The target is the lipoprotein with Yx(FWY)xxD motif from Alphaproteobacteria, and the binder is a minibinder of 87 residues.

Target sequence: MTRTFIAAIAATTVLGAAVSAQTLGAVNSEIGKVIVSAKTGMTLYTFRKDAKNTSNCYNDCAQAWPPFTAAASAEAKGALGIIGRKDGTRQWTLNGQPLYFWAGDAKRGDVTGDGVGGVWDAVRN

Starting binder sequence: MSEKEKEKAIKKVLKMIMKNRTIVRYFSKNPDTSPEHAYKIFYAYVITVLGPHAKEIPEELLKKGFKEWMEFIKKERKKYRKRKKKQ

Predicted structure:
Amino acid sequence: MTRTFIAAIAATTVLGAAVSAQTLGAVNSEIGKVIVSAKTGMTLYTFRKDAKNTSNCYNDCAQAWPPFTAAASAEAKGALGIIGRKDGTRQWTLNGQPLYFWAGDAKRGDVTGDGVGGVWDAVRN
Amino acid sequence: MSEKEKEKAIKKVLKMIMKNRTIVRYFSKNPDTSPEHAYKIFYAYVITVLGPHAKEIPEELLKKGFKEWMEFIKKERKKYRKRKKKQ
């Protein structure tokens, strides 16, 4: 933990600023420490077929892999970005990678989406 | 899809999910996972692999595939328990 209180802004970039702590968390799992939604504790995933700041997961894909949506009031900051989806909703990104949940996970710390289809990865801390 | 193609599609899903080491490890380490949770994982896998064709798979074939997958998991759990006893 890096030590100016304002330095939560600048110091250890594990999660960066207070906005990141309100959006993302980290938990231990069977595959090591993974990044989760701070609100729900559910594991977040990235899709290898996405492009930087561009989701290619729509329709049935989005049914199995729901986007991690950003509220209308949410603001991008640091490593956290926001992209618009075709349906008008907004999706969080991390370092330009769109973030998703996995419909097969039931509880905090589940990582059952890791490696699915060979193109889905749990986000590691 | 024909009946033959639907059967082949479920066999493809089974082959992929049985090779997923994270899922196998999860079920080995979590023996109390409910059948409802296991089916949720299975069906989400079907959707991911088959896309829009997932809706064409009859309920009977989904249940049969799920049952086959659960028998595989049961065998993997026995292997895990034997390894833990030797440690």

Both the structures and the verdicts on whether a replacement strengthens, weakens or leaves binding unchanged come from computation, not from experiment.

The first mutant carries two replacements in the binder, asparagine 30 to aspartate and proline 52 to serine, and is predicted to bind worse than the starting design. Asn30, in a loop, has no lasting contact with the target, and Asp30 only grazes the target's Lys107. Pro52, in helix 4, lies at the edge of the interface near the target's Asp60, and Ser52 does no more there. The binder's Lys29 gains a salt bridge with the target's Glu30, so the contacts do not explain the loss. The starting design remains the reference.

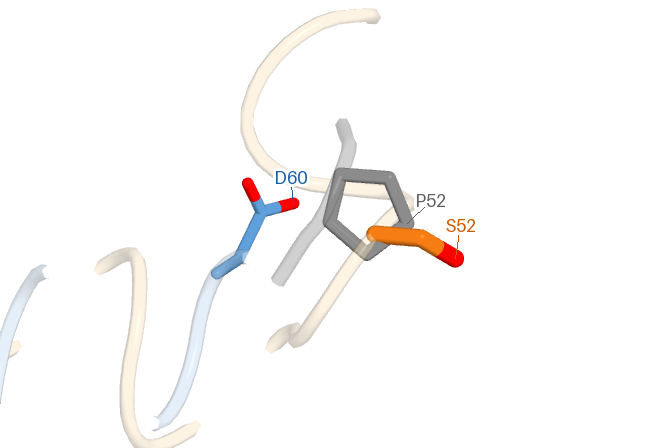
Proline 52 to serine in close-up, with the old side chain in gray, the new one in orange and the target's Asp60 in blue. Here and below, any dashes link polar atoms that lie close in one sampled model; the discussion ignores those that don't recur across predictions.

The second mutant combines arginine 25 to phenylalanine with lysine 29 to histidine, both in helix 2, and the modelled interface deteriorates. In the starting design, Arg25 lies loosely against the target's Ile31 and Lys29 near its Glu30. Phe25 settles against Glu30 instead, while His29 loses touch with the target. A likely reason is that two basic side chains near an acidic residue give way to an uncharged ring and a weaker base. The starting design is kept.

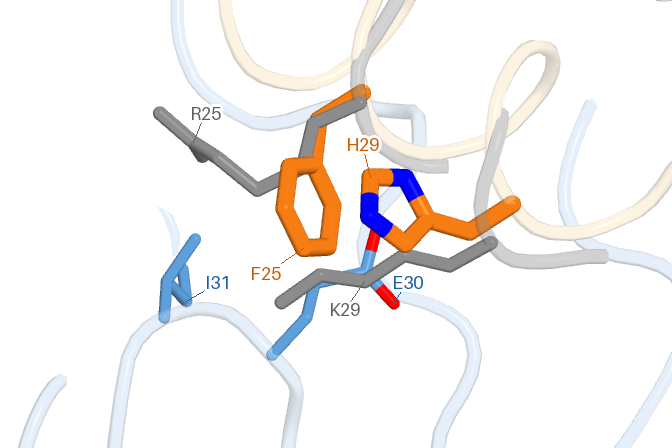
Arginine 25 to phenylalanine and lysine 29 to histidine, shown with the target's Glu30 and Ile31.

Three replacements come together next: methionine 16 to tyrosine in helix 1, tyrosine 26 to glutamate in helix 2 and proline 52 to glutamate in helix 4. This mutant is predicted to bind far worse, and the model no longer places it reliably on the target. Before the change, Met16 rests on the target's Gly117, while Tyr26 hydrogen-bonds to Lys107 and Asp110 and covers Asp110 and Thr112. Glutamate at 26 would bring a negative charge towards Asp110, and at 52 towards Asp60, which probably contributes. The share of each replacement is unknown, and the starting design stands.

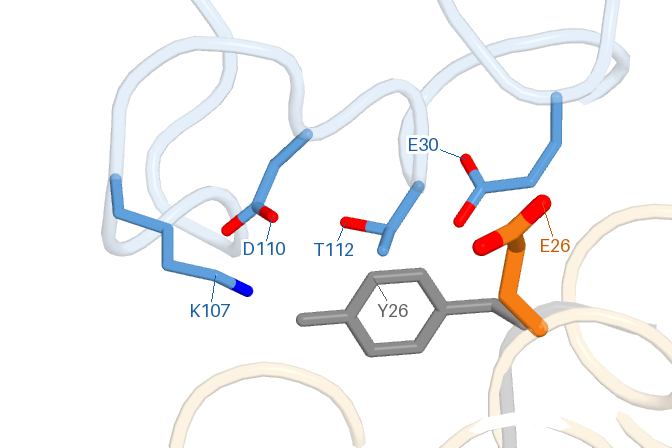
Tyrosine 26 to glutamate, with the mutant laid onto the earlier design's pose and the target's Glu30, Lys107, Asp110 and Thr112 drawn.

The next mutant pairs asparagine 20 to histidine, in the loop before helix 2, with threonine 22 to isoleucine, near the start of that helix. It is predicted to bind better. His20 keeps the side-chain hydrogen bond that Asn20 makes to the backbone of the target's Asp114, and also covers Gly115 and Val116. Ile22 holds the same neighbours as Thr22, Val111 and Asp114, but offers them a more hydrophobic surface, which plausibly suits the valine. The two effects cannot be separated. Both replacements are carried forward in the best design so far.

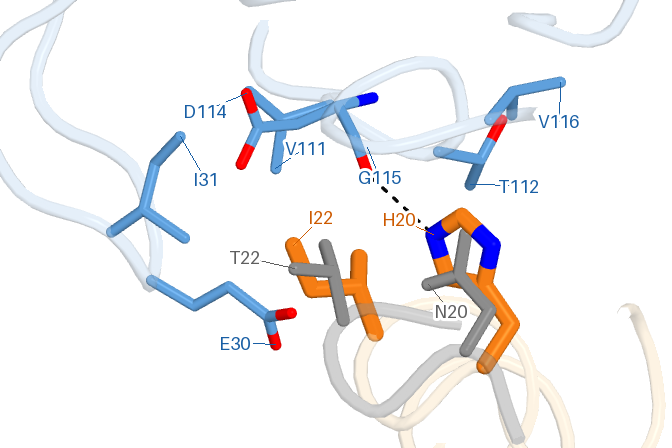
Asparagine 20 to histidine and threonine 22 to isoleucine, beside target residues including Val111, Asp114, Gly115 and Val116.

On that background, histidine 20 to phenylalanine is joined by tyrosine 26 to isoleucine. The mutant is predicted to bind far worse, with no dependable placement on the target. Neither new side chain can form a hydrogen bond, so the link from position 20 to the backbone of Asp114 and those from Tyr26 to the target's Lys107 and Asp110 are no longer available. That shared loss of polarity is the likeliest reason. His20 and Tyr26 are retained.

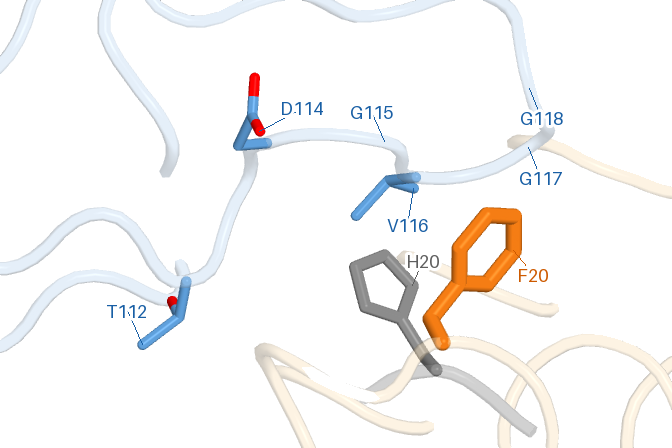
Histidine 20 to phenylalanine, with target residues including Asp114, Gly115 and Val116.

Two replacements in helix 2 follow, isoleucine 23 to lysine and lysine 29 to arginine, and the modelled interface again deteriorates severely, to the point that the binder's position becomes uncertain. Ile23 lies against the target's Thr112, whereas Lys29 makes only marginal contact with Glu30 and keeps its charge type as arginine. The lysine at 23 may be the more disruptive change, since it puts a charge where a hydrophobic side chain sat, but the pair is not resolved. The best design so far is unchanged.

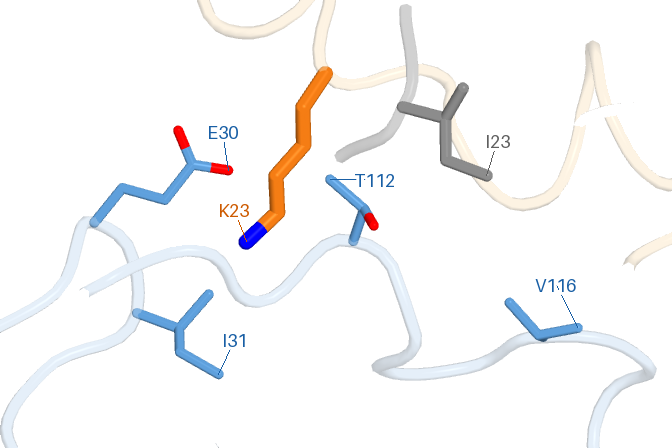
Isoleucine 23 to lysine, with the mutant laid onto the earlier design's pose and the target's Glu30, Ile31, Thr112 and Val116 drawn.

Histidine 20 to leucine and isoleucine 22 to methionine make up the next mutant, which is predicted to bind far worse and has no trustworthy pose. Leucine cannot replace the hydrogen bond of His20 to the backbone of Asp114, a probable part of the cost. Methionine is still hydrophobic, so polarity alone gives no reason for it to fail against Val111. His20 and Ile22 both stay.

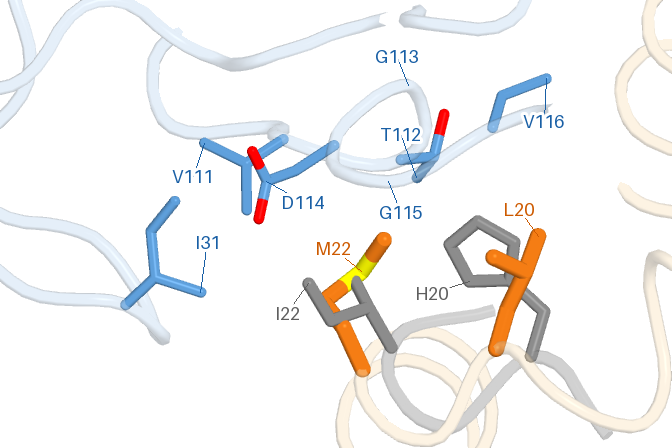
Histidine 20 to leucine and isoleucine 22 to methionine, with target residues including Val111, Asp114, Gly115 and Val116.

Histidine 20 is then changed to tyrosine, together with glycine 51 to alanine in the loop before helix 4. This mutant, too, is predicted to bind far worse. Tyr20 still covers the target's Gly115 and Val116 and hydrogen-bonds to their backbone, but the bond to Asp114 is gone. Position 51 stays at the fringe, near Asp60, with either residue. Elsewhere, the binder's Ala44 loses its contact with the target's Ala64. These modest shifts do not account for so large a drop, and the best design so far is kept.

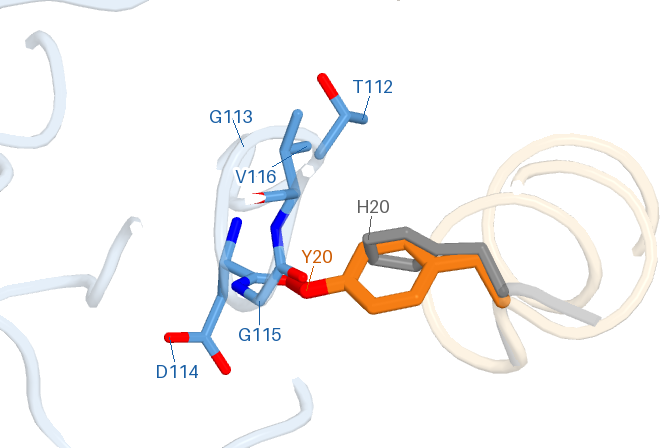
Histidine 20 to tyrosine, with the target's Thr112, Gly113, Asp114, Gly115 and Val116.

The following mutant carries isoleucine 23 to threonine in helix 2, with tyrosine 39 to arginine and alanine 44 to leucine in helix 3. It is predicted to bind better. Leu44 keeps Ala44's contacts with the target's Ala64 and Trp102 and extends to Ala103; its larger hydrophobic side chain is a plausible source of the gain. Thr23 has less contact with Thr112 than Ile23 had, and position 39 touches nothing on the target before or after. Ile22 now reaches Thr112, and Lys40 hydrogen-bonds to the backbone of Ala103, while His20 gives up Gly115 and Val116. All three replacements enter the best design so far, though none can be credited alone.

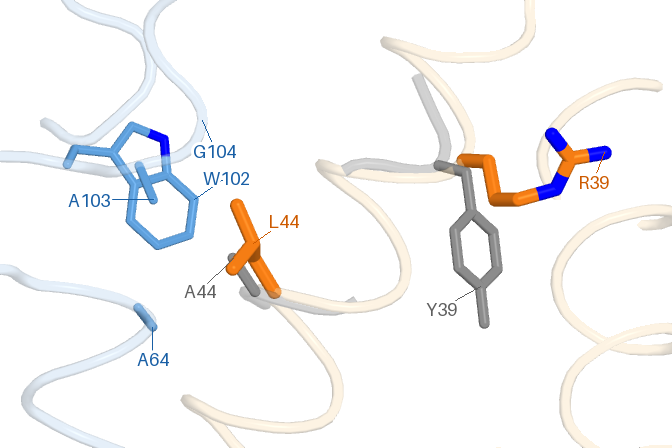
Tyrosine 39 to arginine and alanine 44 to leucine, with the target's Ala64, Trp102, Ala103 and Gly104.

Helix 3 is altered again by leucine 44 to isoleucine and isoleucine 47 to glutamate. The mutant is predicted to bind far worse, and its placement is no longer reliable. Leu44 lies on Ala64, Trp102 and Ala103 of the target, and Ile47 on its Asp60. Glutamate at 47 sets a negative charge near that aspartate, a likely source of repulsion, though the change at 44 may also matter. Leu44 and Ile47 remain.

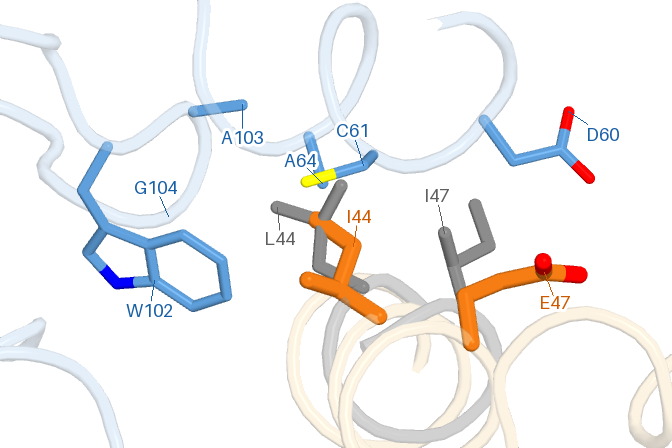
Leucine 44 to isoleucine and isoleucine 47 to glutamate, with target residues including Asp60, Ala64, Trp102 and Ala103.

With tyrosine 45 to methionine in helix 3 and lysine 55 to aspartate in helix 4, predicted binding is essentially unchanged. Met45 keeps Tyr45's contact with the target's Val116, as a hydrophobic side chain might. Lys55 forms a salt bridge with Asp60, and Asp55 replaces it with two like charges close together. The contacts would suggest a penalty that the prediction does not show. Neither replacement is carried forward.

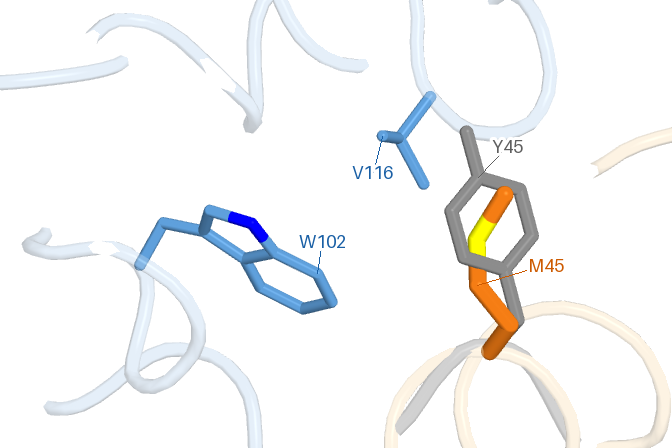
Tyrosine 45 to methionine, with the target's Trp102 and Val116.

Isoleucine 41 to methionine and tyrosine 45 to tryptophan, both in helix 3, give a mutant that is predicted to bind better. Ile41 touches only the target's Gly104; Met41 covers Trp102, Gly104 and Thr112. Trp45 stays on Val116, as Tyr45 did. The wider hydrophobic contact of Met41 is the clearest visible gain, but a contribution from the larger aromatic ring at 45 cannot be excluded. Both replacements join the best design so far.

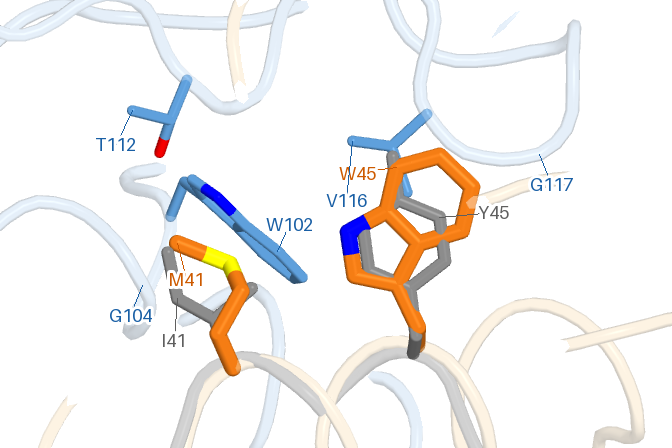
Isoleucine 41 to methionine and tyrosine 45 to tryptophan, with target residues including Trp102, Gly104, Thr112 and Val116.

Next come tyrosine 26 to methionine, lysine 40 to arginine and tryptophan 45 back to tyrosine, and the mutant is predicted to bind worse. Met26 still lies on Thr112 but loses Tyr26's hydrogen bond to the target's Asp110, which a methionine side chain cannot supply. Arg40 no longer hydrogen-bonds to the backbone of Ala103, whereas Tyr45 contacts both Trp102 and Val116. The lost polar links are the probable cause. The best design so far stands.

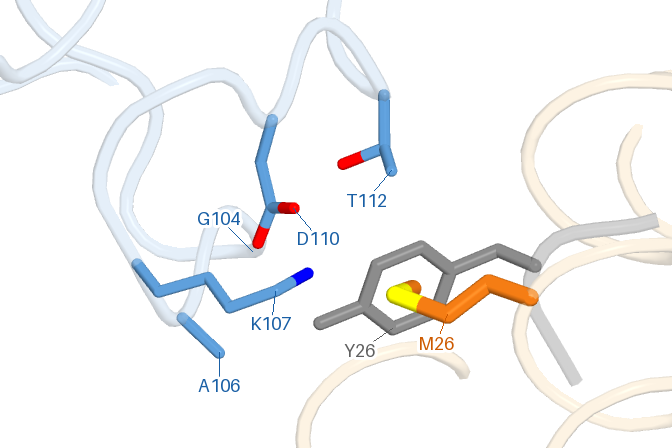
Tyrosine 26 to methionine, with the target's Gly104, Ala106, Lys107, Asp110 and Thr112.

Two glutamines, replacing methionine 16 in helix 1 and histidine 37 in helix 3, leave predicted binding about the same. Gln16 touches Gly117 more lightly than Met16. Gln37 loses His37's hydrogen bond to the backbone of Gly104 and only brushes Ala106. Trp45 gains contact with the target's Trp102, which may offset some of this. The best design so far is not replaced.

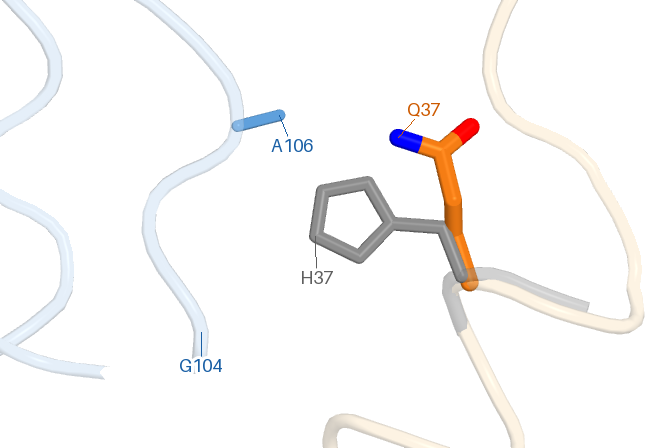
Histidine 37 to glutamine, with the target's Gly104 and Ala106.

Arginine 25 to lysine and tyrosine 26 to phenylalanine, in helix 2, are then combined with tryptophan 45 to arginine in helix 3. The modelled interface deteriorates. Lys25 no longer holds the salt bridge that Arg25 makes with the target's Glu30. Phe26 keeps its ring on Thr112 but, lacking the hydroxyl, loses the hydrogen bond to Asp110. Arg45 still touches Val116 and adds Trp102. The lost polar contacts in helix 2 probably outweigh that addition, and all three original residues are kept.

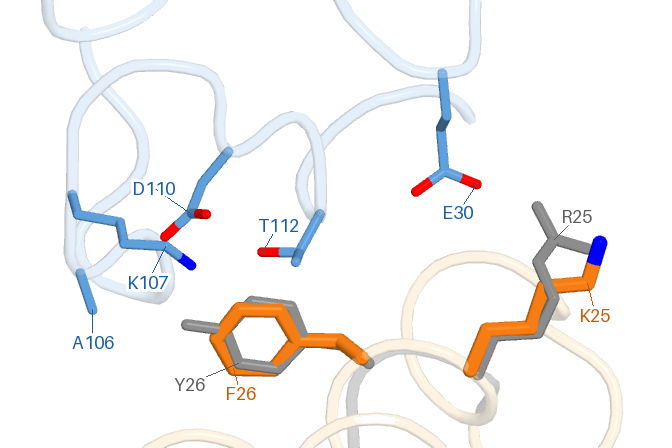
Arginine 25 to lysine and tyrosine 26 to phenylalanine, with target residues including Glu30, Lys107, Asp110 and Thr112.

Another triple mutant has methionine 16 to phenylalanine, tyrosine 26 to leucine and leucine 44 to serine, and is predicted to bind far worse. Phe16 loses Gly117, Leu26 keeps Thr112 but not the hydrogen bond to Asp110, and Ser44 gives up Ala103 while staying near Ala64 and Trp102. Serine offers these residues a smaller, more polar side chain, so weaker hydrophobic contact is a likely factor among several. Nothing is carried forward.

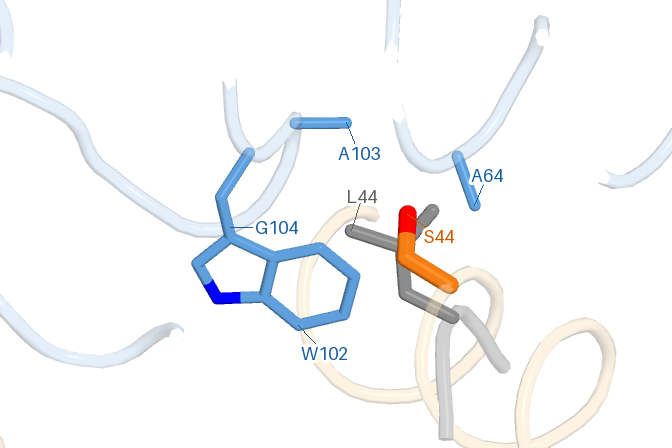
Leucine 44 to serine, with the target's Ala64, Trp102, Ala103 and Gly104.

The next set is arginine 25 to lysine, tryptophan 45 to phenylalanine and threonine 48 to phenylalanine, the last two in helix 3. This mutant is predicted to bind worse. Lys25 has no lasting contact with the target, and Phe45 keeps only Val116. Phe48 gains Gly117 and Val119 but loses both the packing and the hydrogen bond that Thr48 has with the target's Trp65. Phenylalanine has no polar group to restore that bond, a plausible part of the cost. The best design so far is retained.

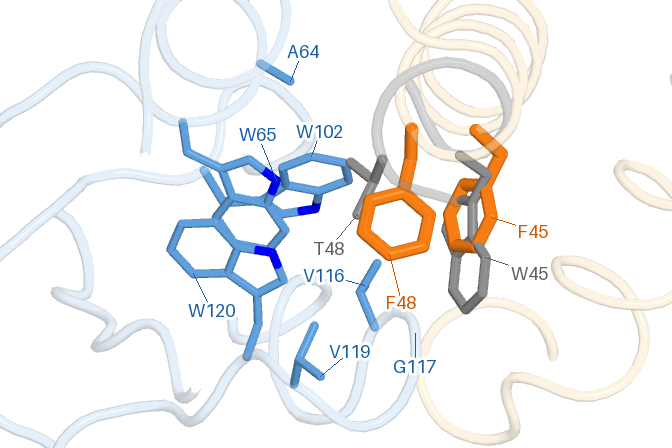
Tryptophan 45 to phenylalanine and threonine 48 to phenylalanine, with target residues including Trp65, Val116, Gly117 and Val119.

Methionine 16 and isoleucine 22 are both changed to asparagine, and the mutant is predicted to bind worse. Asn16 loses Gly117. Asn22 only skims Ile31, Val111 and Asp114, where Ile22 sits firmly on Val111 and Thr112. A polar side chain in place of a hydrophobic one is the likely problem at 22. Both original residues stay.

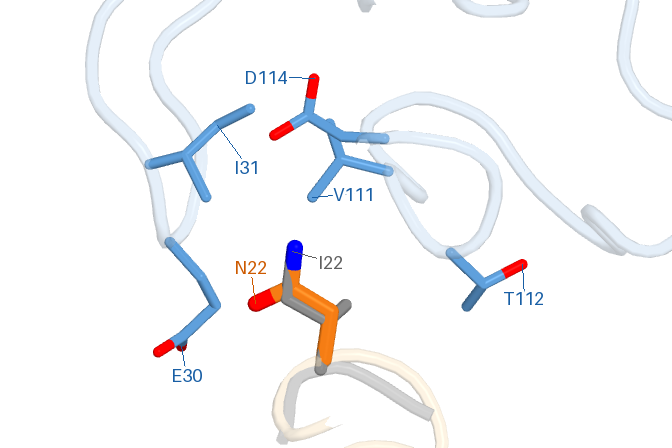
Isoleucine 22 to asparagine, with the target's Glu30, Ile31, Val111, Thr112 and Asp114.

The best design overall is therefore the one that combines His20, Ile22, Thr23, Arg39, Met41, Leu44 and Trp45, and it is predicted to bind far better than the starting design.

Final binder sequence: MSEKEKEKAIKKVLKMIMKHRITVRYFSKNPDTSPEHARKMFYLWVITVLGPHAKEIPEELLKKGFKEWMEFIKKERKKYRKRKKKQ

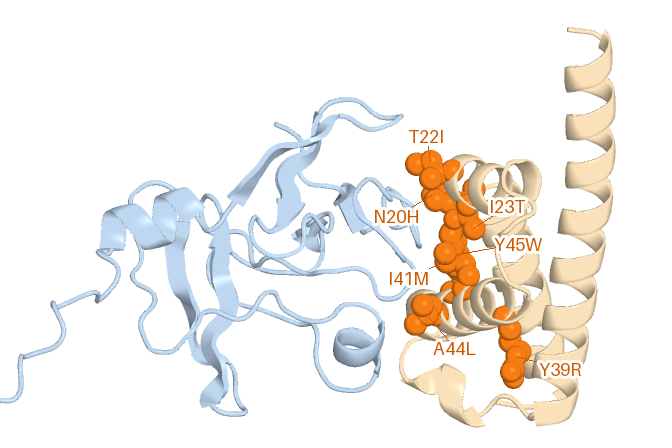
The whole final complex, with the target in pale blue, the binder in pale orange and the side chains that differ from the start as orange spheres.

Taken together, the predictions favor a binder that meets this target with a hydrophobic centre and a few well-placed polar contacts. In helix 3, position 44 favors leucine against Ala64, Trp102 and Ala103, and position 41 a methionine that reaches Trp102, Gly104 and Thr112. Tryptophan at 45 belongs to the best design, but methionine in place of the earlier tyrosine costs nothing visible, so the need there is less strict. In helix 2, isoleucine suits position 22, beside Val111 and Thr112.

Among the polar positions, tyrosine 26 has the most consistent support: glutamate, isoleucine, methionine, phenylalanine and leucine all accompany losses, and none is shown to keep the hydrogen bond to Asp110. Histidine is favored at 20, where phenylalanine, leucine and tyrosine all coincide with large losses. Arginine at 25, facing Glu30, and threonine at 48, facing Trp65, are also best kept. By contrast, the hydrogen bond of His37 and the salt bridge of Lys55 appear dispensable, since mutants lacking them can hold their predicted binding.

What the predictions advise against is a negative charge near Asp60 or Asp110, most clearly at 47 and 26, although Asp55 shows that proximity alone is not decisive. They also disfavor lysine at 23 and purely hydrophobic side chains where 20 and 26 make their hydrogen bonds. Because every mutant combines at least two replacements, these remain preferences of position and chemistry, not measured contributions of single residues.